# Mutating an antibody Fv against Immunity protein 53

## The starting design and how it sits

The starting design is a 228-residue antibody Fv modelled against Immunity protein 53, a bacterial protein. Nothing here is measured: structures and binding outcomes are all computed predictions.

Target: MKNFQWLENWYESHHDGDWEHTYGIRIETIDNPGWKIEIDIAETKFENLEQIFCLIENNENDWHGIEIKNKKYTAVGDIKKLDFLIGKFRNIISTFSKKIIVAFEE

Starting design: VH: QVQLQQSAAELARPGASVKMSCKASGYQNTIFLDHWIKQRPGQGLEWIGYIVTEMGSAEYNQKFRDKTTLTADKSSSTAYMQLSSLTSEDSAVYYCARLNIIAEHNLYWGQGTLVTVSA VL: QAVVTQESALTTSPGETVTLTCRSSTGDVTDGDDINWVQEKPDHLFTGLIGGIGTRSPGVPARFSGSLIGDKAALTITGAQTEDEAIYFCALNEEIRLVFGGGTKLTVL

Here is the predicted structure of the unmutated complex.
Amino acid sequence: MKNFQWLENWYESHHDGDWEHTYGIRIETIDNPGWKIEIDIAETKFENLEQIFCLIENNENDWHGIEIKNKKYTAVGDIKKLDFLIGKFRNIISTFSKKIIVAFEE
Amino acid sequence: QVQLQQSAAELARPGASVKMSCKASGYQNTIFLDHWIKQRPGQGLEWIGYIVTEMGSAEYNQKFRDKTTLTADKSSSTAYMQLSSLTSEDSAVYYCARLNIIAEHNLYWGQGTLVTVSA
Amino acid sequence: QAVVTQESALTTSPGETVTLTCRSSTGDVTDGDDINWVQEKPDHLFTGLIGGIGTRSPGVPARFSGSLIGDKAALTITGAQTEDEAIYFCALNEEIRLVFGGGTKLTVL
């Protein structure tokens, strides 16, 4: 559950007395069976990110789907995908949160 | 679907610089980044860094931070890598590899650019 | 930093099932890790096969599958073909930073 520990730390870094009263993280089971994760991304650097729902289905026991819409990361997956789905969110955060040299050609 | 075309082989002298390109074609409707990877003859793969072409932001492996410069041209969907202060250690094939960071984590590879540094 | 370890070479025959493994020095490979498998064929032809442990790239034959076996990531070729003779690299994705294994030379005789 290495990505779950990361998510705890991310939440800790984003609560400010206001954010956590409006926004949050929701993790629930679904009857496929599987997991659903919803993470609000409003008031983050990537709040305007959009991703049309994309389902990847390798077989009935190995599938996941990701959508980013209305300032919310929504991910679903089979019963073994919980930490994996958190890991996909972690990759998004890592890409957009790092201090990186801005390097366009002129 | 996506295809990456890298620039032609380079022959250079020690101390010079070379700049190579990686141009994408094919449809993309998501955010991606381009990794740069070095392969010396008979050796494995070394990760150099990546660039997010849409944002022009890059991250480097510390080993290559003073050797390489990654840039992008968003309008032409082209990523660039410049190697500076060339030595024989820089003779290698250099690859770009594209990653879709949201929907899938599969890599789409360019054909490589051979750099030969002759003394 | 992590060191990613693969078998140096494996030999199989057409029609056989062969499994390649990928181990990280920093601990077990688990469901939360992001592992890529890449095929290198002669003349430096690289093809991404698998991402996110088990997700095949578009166009990759179904005989290629990715999974976890014990504490390692695995690439299984079910019904190997002579065209599968290649070098196979795994890469651990640590917050977008790639760590490559040394590669496994697969011979199909």

Numbering is sequential along each chain and follows no antibody scheme. Binder residues carry VH or VL, and unprefixed residues belong to the target.

VH makes most of the contacts. VH Gly56 and VH Ala72 pair backbone to backbone with the target's C-terminal tail at Ala103, and VH Ala72 also pairs with Glu105, which forms a salt bridge with VH Lys19. VH Ile31 and VH Met55 rest on Phe96, VH Ile101 on Thr95, and VH Ile102 on Gln51, Ile66 and Ile92. VL Glu95 adds a backbone hydrogen bond to Lys98. This design is the initial running best.

## VH CDR1, CDR2 and the target's tail

Under VH Glu54→Trp, predicted affinity for the target goes down. The glutamate only grazes Phe104, whereas the tryptophan lies against Leu49 and Phe96, and VH Ala103 gains a backbone hydrogen bond to Lys88. An indole should suit these hydrophobic neighbours, so the contacts do not explain the loss.

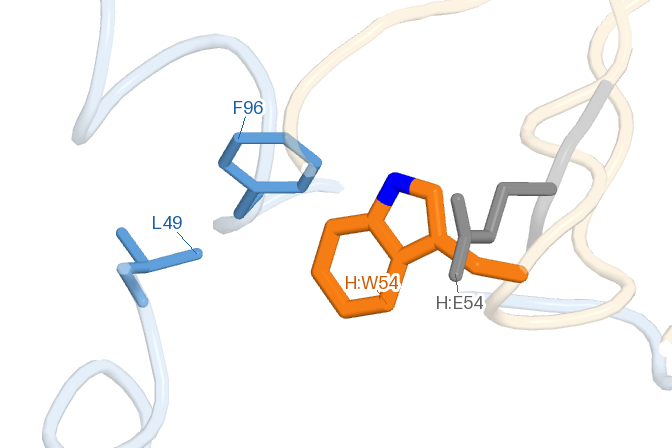
VH Glu54→Trp beside Leu49 and Phe96, with the old side chain in gray, the new one in orange and target residues in blue. Throughout, dashed lines are the polar contacts of just the one model drawn; the description keeps to bonds found in a majority of the models.

The VH Ser57→Phe mutation compromises predicted affinity. The serine sits against Ile100, while the mutant has no reliably modelled pose. A ring may be too bulky right beside the backbone pairing at VH Gly56.

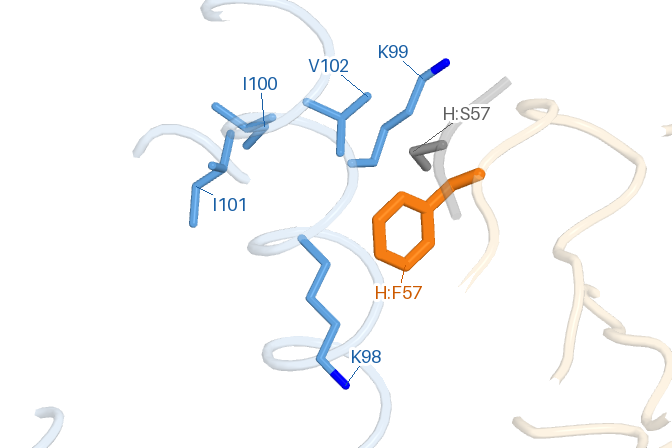
VH Ser57→Phe with the target stretch from Lys98 to Val102.

The predicted affinity conferred by VH Thr53→Leu roughly equals that of the running best. Either side chain only brushes Phe104, which may be why the swap matters little. Elsewhere, VH Val52 reaches Thr95, VH Ile102 reaches Ile68 and VH Glu104 bonds to Lys88, while VH Ile31 leaves Phe96. The starting design stays in place.

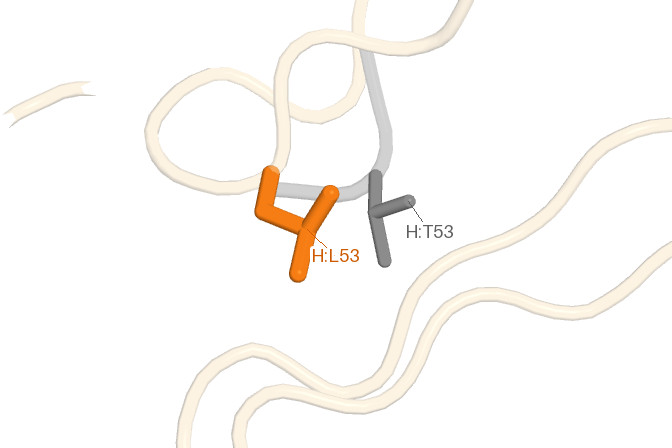
VH Thr53→Leu, with no target residue near enough to draw.

The way I read the prediction, VH Glu54→Leu/VH Ala58→Arg is a large loss for binding. The original residues make only glancing contact with Phe104 and Ile101, respectively. The mutant cannot be placed on the target with confidence, so I can neither trace the damage nor assign it to one mutation.

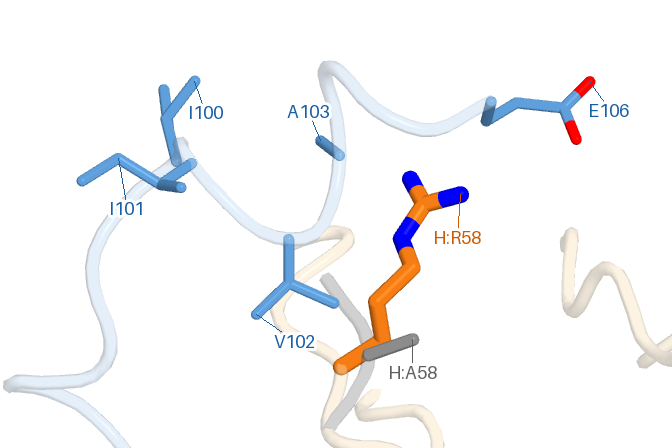
VH Ala58→Arg with Ile100, Ile101, Val102, Ala103 and Glu106.

Per the model, VH Thr30→Asp greatly enhances recognition of the target. The threonine has no stable contact, and the aspartate just grazes Gln51. Farther away, VL Thr55 gains a hydrogen bond to Asn58 and VL Glu95 a backbone one to Asn91, while VH Ile31 leaves Leu49 and Phe96 and VH Ile101 leaves Thr95. The aspartate's own contact cannot explain the gain, so I suspect a change in how the Fv seats. This mutant becomes the running best.

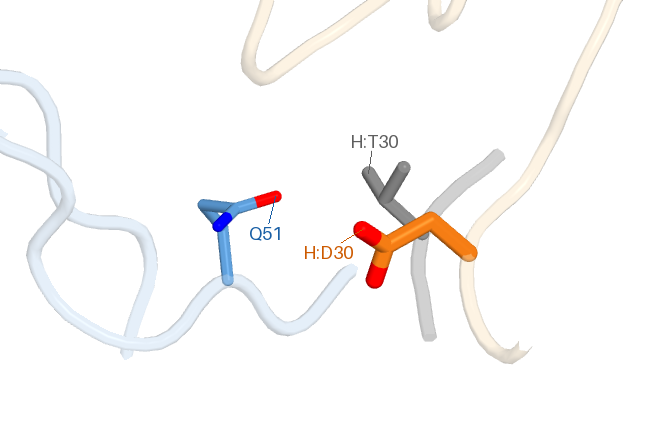
VH Thr30→Asp near Gln51.

VH Glu59→Tyr, applied to this binder, yields a looser predicted binder of the target. The glutamate both lies against Lys98 and forms a salt bridge with it, whereas tyrosine keeps only the packing. VH Tyr50 joins in on Lys98, but the two recently gained VL hydrogen bonds disappear. I infer that a negative charge serves this lysine better than a ring does.

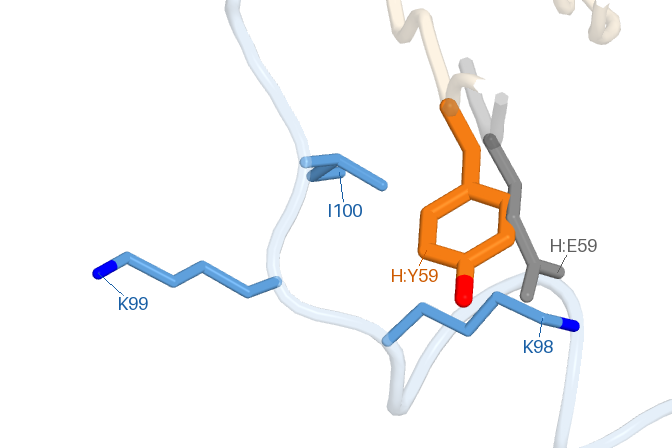
VH Glu59→Tyr with Lys98, Lys99 and Ile100.

## The VL loops and the target's helices

Under VL Gly32→Ile, predicted affinity goes down sharply. The glycine's backbone hydrogen bond to Asn3 gives way to isoleucine packing on Lys2. VL Glu95 also loses its packing on Arg90 and its bond to Asn91, and VH His105 leaves Lys88. The loop may need glycine's small size or backbone freedom to approach Asn3.

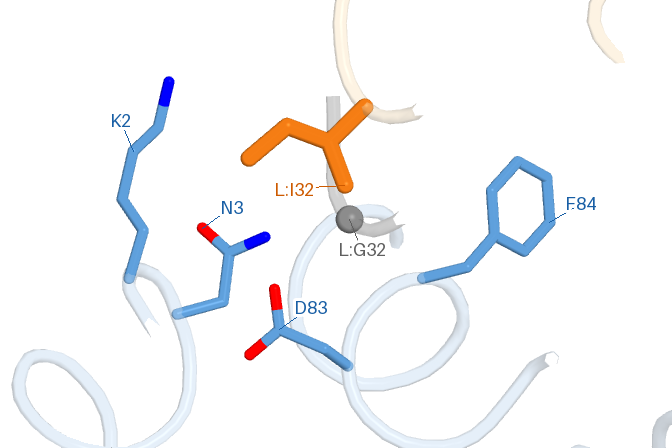
VL Gly32→Ile among Lys2, Asn3, Asp83 and Phe84.

The VL Gly52→Ile mutation severely compromises predicted affinity. Isoleucine turns a faint contact with Phe84 into real packing, but VL Gly54 loses its backbone hydrogen bond to Asn58, VL Thr55 leaves Ile56, and the VL Glu95 bond to Asn91 goes. A side chain branched so near the backbone may fit this loop poorly.

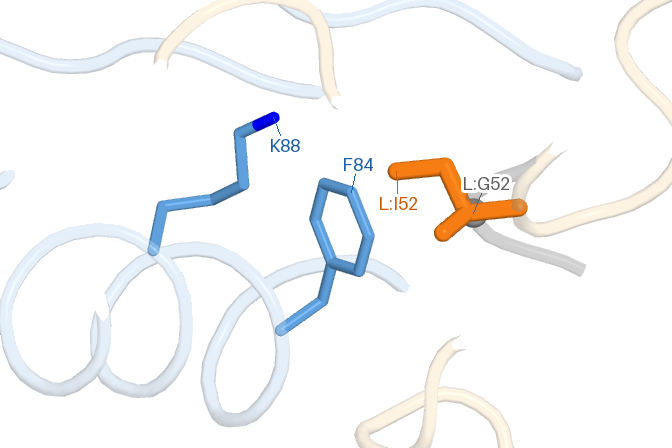
VL Gly52→Ile beside Phe84 and Lys88.

The predicted affinity conferred by VL Ile96→Pro trails that of the running best by a wide margin. The isoleucine rests on Asn91, while proline merely brushes Thr95. Neighbouring VL Glu95 loses its packing on Arg90 and its bond to Asn91, and VL Gly32 lets go of Asn3. Proline probably lacks the reach and may also distort the loop.

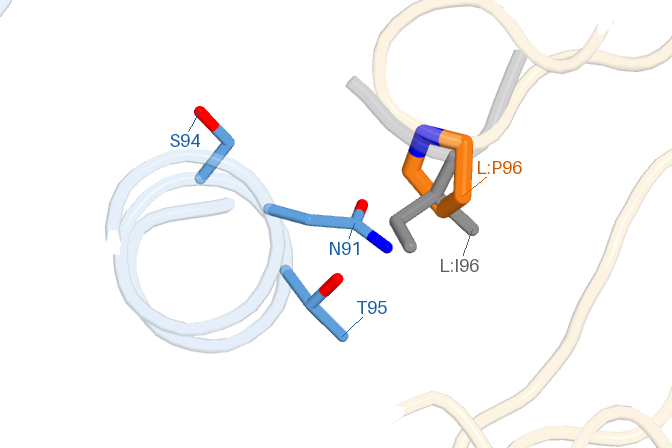
VL Ile96→Pro with Asn91, Ser94 and Thr95.

As I see the modelling, VH Glu104→His/VL Gly32→Ser is a heavy loss for binding. The histidine trades a backbone hydrogen bond to Lys88 for packing on Ile56, His64 and Phe84. The serine hydrogen-bonds to Asp83 in place of glycine's bond to Asn3, and VL Glu95 loses Asn91 and Ser94. Both new residues find partners, and their separate effects are unknown.

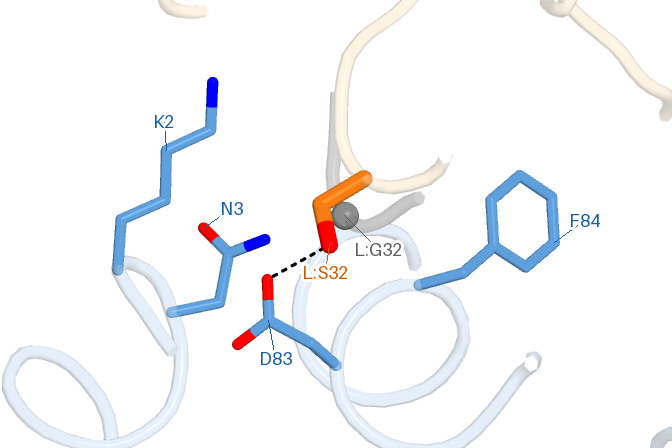
VL Gly32→Ser, from the mutant with VH Glu104→His, among Lys2, Asn3, Asp83 and Phe84.

Per the model, VH Thr53→Ser/VL Gly32→Ser strongly impairs recognition. VH Ser53 grazes Phe104 just as threonine does, while VL Ser32 again takes Asp83 instead of Asn3. VH Ile102 and VH His105 both lose Lys88. I suspect the VL mutation, since it recurs in two poor mutants, though it is never tested alone.

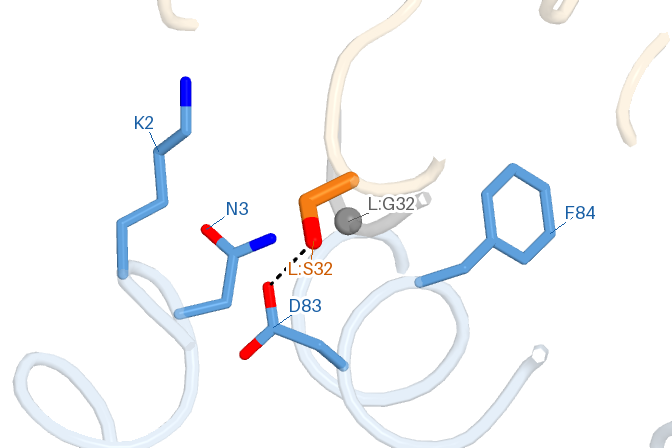
VL Gly32→Ser, from the mutant with VH Thr53→Ser, among Lys2, Asn3, Asp83 and Phe84.

VL Gly54→Met yields what is predicted to be a much looser binder. The backbone hydrogen bond to Asn58 survives, and the methionine lies against Asp62, a charged partner ill suited to a hydrophobic side chain. The bonds from VL Thr55 to Asn58 and VL Glu95 to Asn91 vanish, perhaps because the added bulk nudges VL aside.

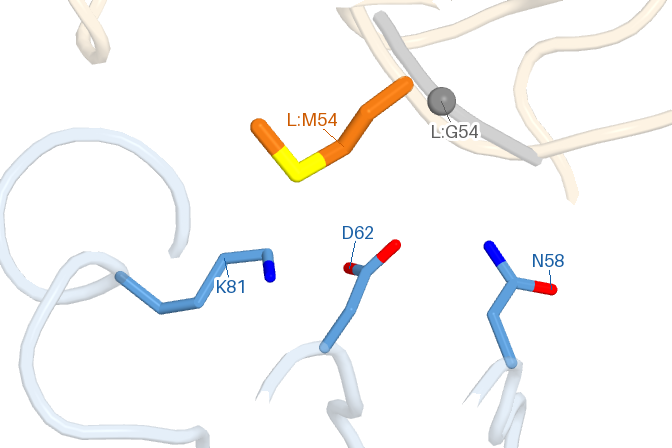
VL Gly54→Met with Asn58, Asp62 and Lys81.

Under VL Glu95→Asp/VL Ile96→Gly, predicted affinity falls steeply. The glutamate's salt bridge to Arg90 and backbone bond to Asn91 go, leaving the aspartate only Ser94, while the glycine gives up packing on Asn91. The whole pose shifts, and VH Lys19 and VH Thr71 lose their bonds to Glu105. Shortening both residues may remove an anchor, but the pair does not show which matters more.

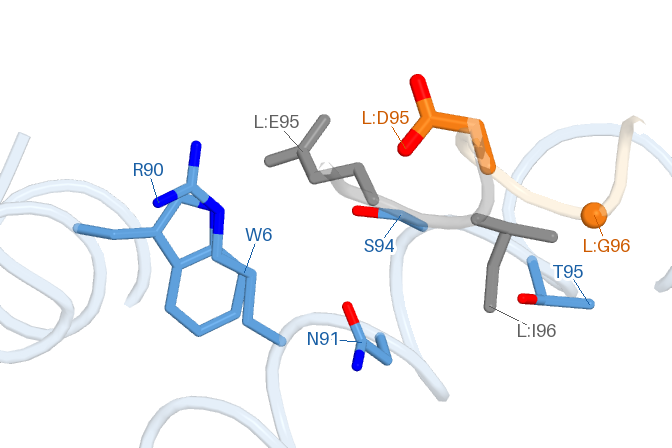
VL Glu95→Asp/VL Ile96→Gly with Trp6, Arg90, Asn91, Ser94 and Thr95.

The VL Asp31→Thr/VL Asp34→Gly double mutation badly compromises predicted affinity. VL Asp31 only skims Lys80, Asp83 and Phe84, and VL Asp34 skims Asn91. Neither replacement holds any contact, and VL Gly32 loses Asn3 while VL Glu95 loses Asn91 and Ser94. One or both aspartates may help shape the loop or complement the target's nearby positive charges.

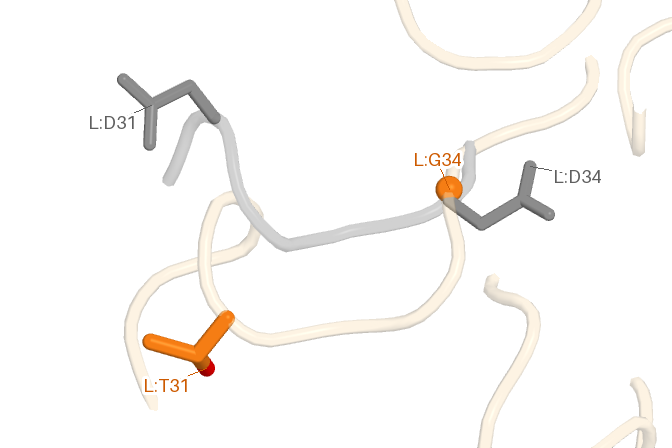
VL Asp31→Thr/VL Asp34→Gly, with the old binder laid onto the new pose and no target residue near enough to draw.

## Both domains along the Asp83–Phe96 face

The predicted affinity conferred by VH Leu33→Pro/VH Glu54→Asp falls far short of the running best. Proline gives up a light touch on Thr95, and aspartate grazes Phe104 as glutamate does. Some VH packing is gained, but three hydrogen bonds go: VH Ile102 to Lys88, VL Thr55 to Asn58 and VL Glu95 to Asn91. The small local changes explain little, though proline could be altering the backbone.

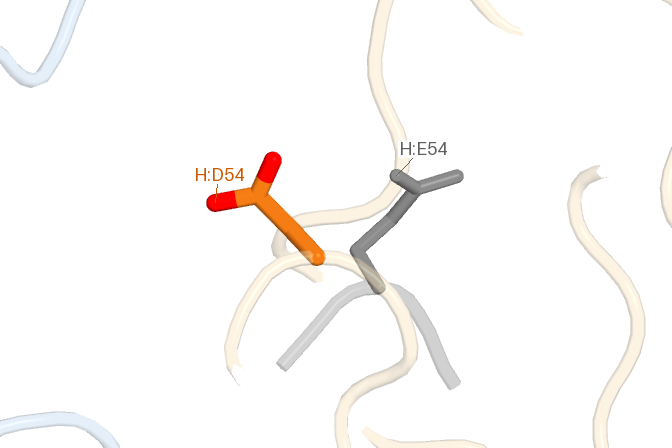
VH Glu54→Asp, with no target residue near enough to draw.

The way I see it, VH Ile102→Leu/VL Gly52→Phe is a predicted gain for binding. The leucine keeps Gln51, Ile92 and the backbone bond to Lys88, and extends to Ile66 and Ile68. The phenylalanine covers Phe84, Gly87 and Lys88, where glycine hardly reaches Phe84. VL Thr55 loses Ile56 and Asn58, but VH packing on Thr95 and Phe96 grows. A flat ring may lie along the helix better than isoleucine does at VL 52, although neither mutation can be credited alone. Both enter the running best.

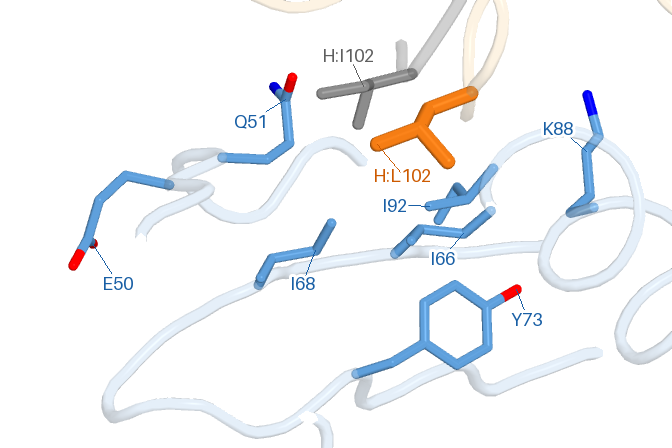
VH Ile102→Leu among Gln51, Ile66, Ile68, Tyr73, Lys88 and Ile92.

Per the model, VL Gly32→Glu severely impairs recognition. Like isoleucine, glutamate packs on Lys2 and forfeits the backbone bond to Asn3. VH Leu102 and VH Ala103 also lose their backbone bonds to Lys88 and His64. Hydrophobic, small polar and acidic replacements all drop the Asn3 bond, which suggests that it depends on glycine itself.

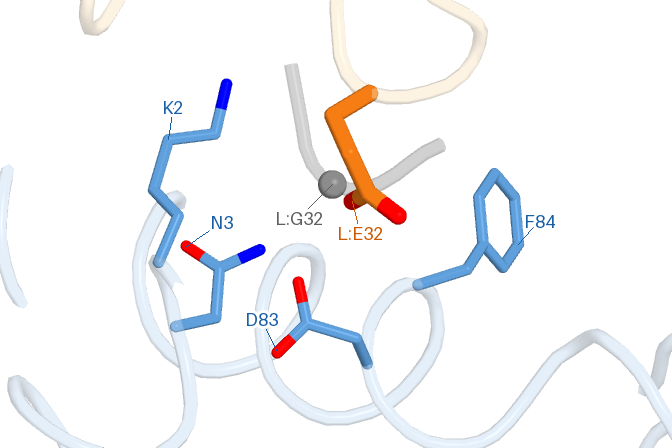
VL Gly32→Glu among Lys2, Asn3, Asp83 and Phe84.

VH Ile101→Leu/VL Glu95→Asp, applied to this binder, yields a tighter predicted binder. The leucine keeps Thr95 and exchanges Ile92 for Phe96. The aspartate retains the Arg90 salt bridge and hydrogen-bonds to Ser94, giving up a backbone bond to Lys98, while VH His105 regains Lys88. The credit cannot be divided, but aspartate is tolerated here with VL Ile96 intact, which hints that the earlier loss involved VL Ile96→Gly. Both mutations are kept.

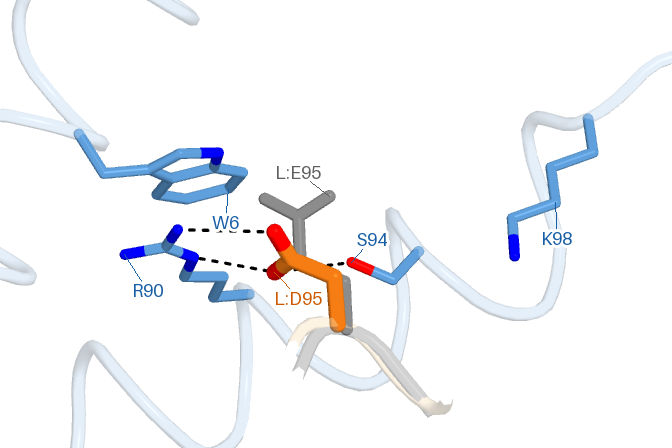
VL Glu95→Asp with Trp6, Arg90, Ser94 and Lys98.

## The whole interface

The overall best carries VH Thr30→Asp/VH Ile101→Leu/VH Ile102→Leu/VL Gly52→Phe/VL Glu95→Asp. It is predicted to bind far better than the starting design, and its interface is modelled with confidence.

Final design: VH: QVQLQQSAAELARPGASVKMSCKASGYQNDIFLDHWIKQRPGQGLEWIGYIVTEMGSAEYNQKFRDKTTLTADKSSSTAYMQLSSLTSEDSAVYYCARLNLLAEHNLYWGQGTLVTVSA VL: QAVVTQESALTTSPGETVTLTCRSSTGDVTDGDDINWVQEKPDHLFTGLIGFIGTRSPGVPARFSGSLIGDKAALTITGAQTEDEAIYFCALNEDIRLVFGGGTKLTVL

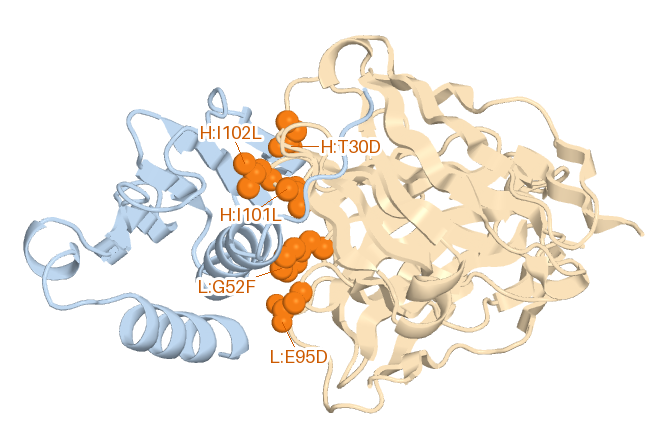
The final complex, with the target in pale blue, the binder in pale orange and side chains that differ from the start as orange spheres.

The predictions favor hydrophobic coverage of the target's helical face and adjoining strands: VH Leu102 against Ile66, Ile68 and Ile92, VH Leu101 against Thr95 and Phe96, VL Phe52 over Phe84 to Lys88, and VL Ile96 on Asn91 and Ser94. Around this patch they favor acidic partners for basic residues, with VH Glu59 at Lys98, an acid at VL 95 for Arg90, and VL Asp33 at Lys2. VH Asp30 helps, apparently indirectly. The tail stays held by backbone pairing with VH Gly56 and VH Ala72 and by the VH Lys19 salt bridge.

They also favor leaving glycine at VL 32 and VL 54, serine at VH 57, glutamate at VH 54 and the aspartate pair at VL 31 and VL 34. They disfavor isoleucine at VL 52 and proline at VL 96. Extra packing alone is a poor guide on this target, since several mutants add it and still lose predicted affinity, often while shedding hydrogen bonds elsewhere.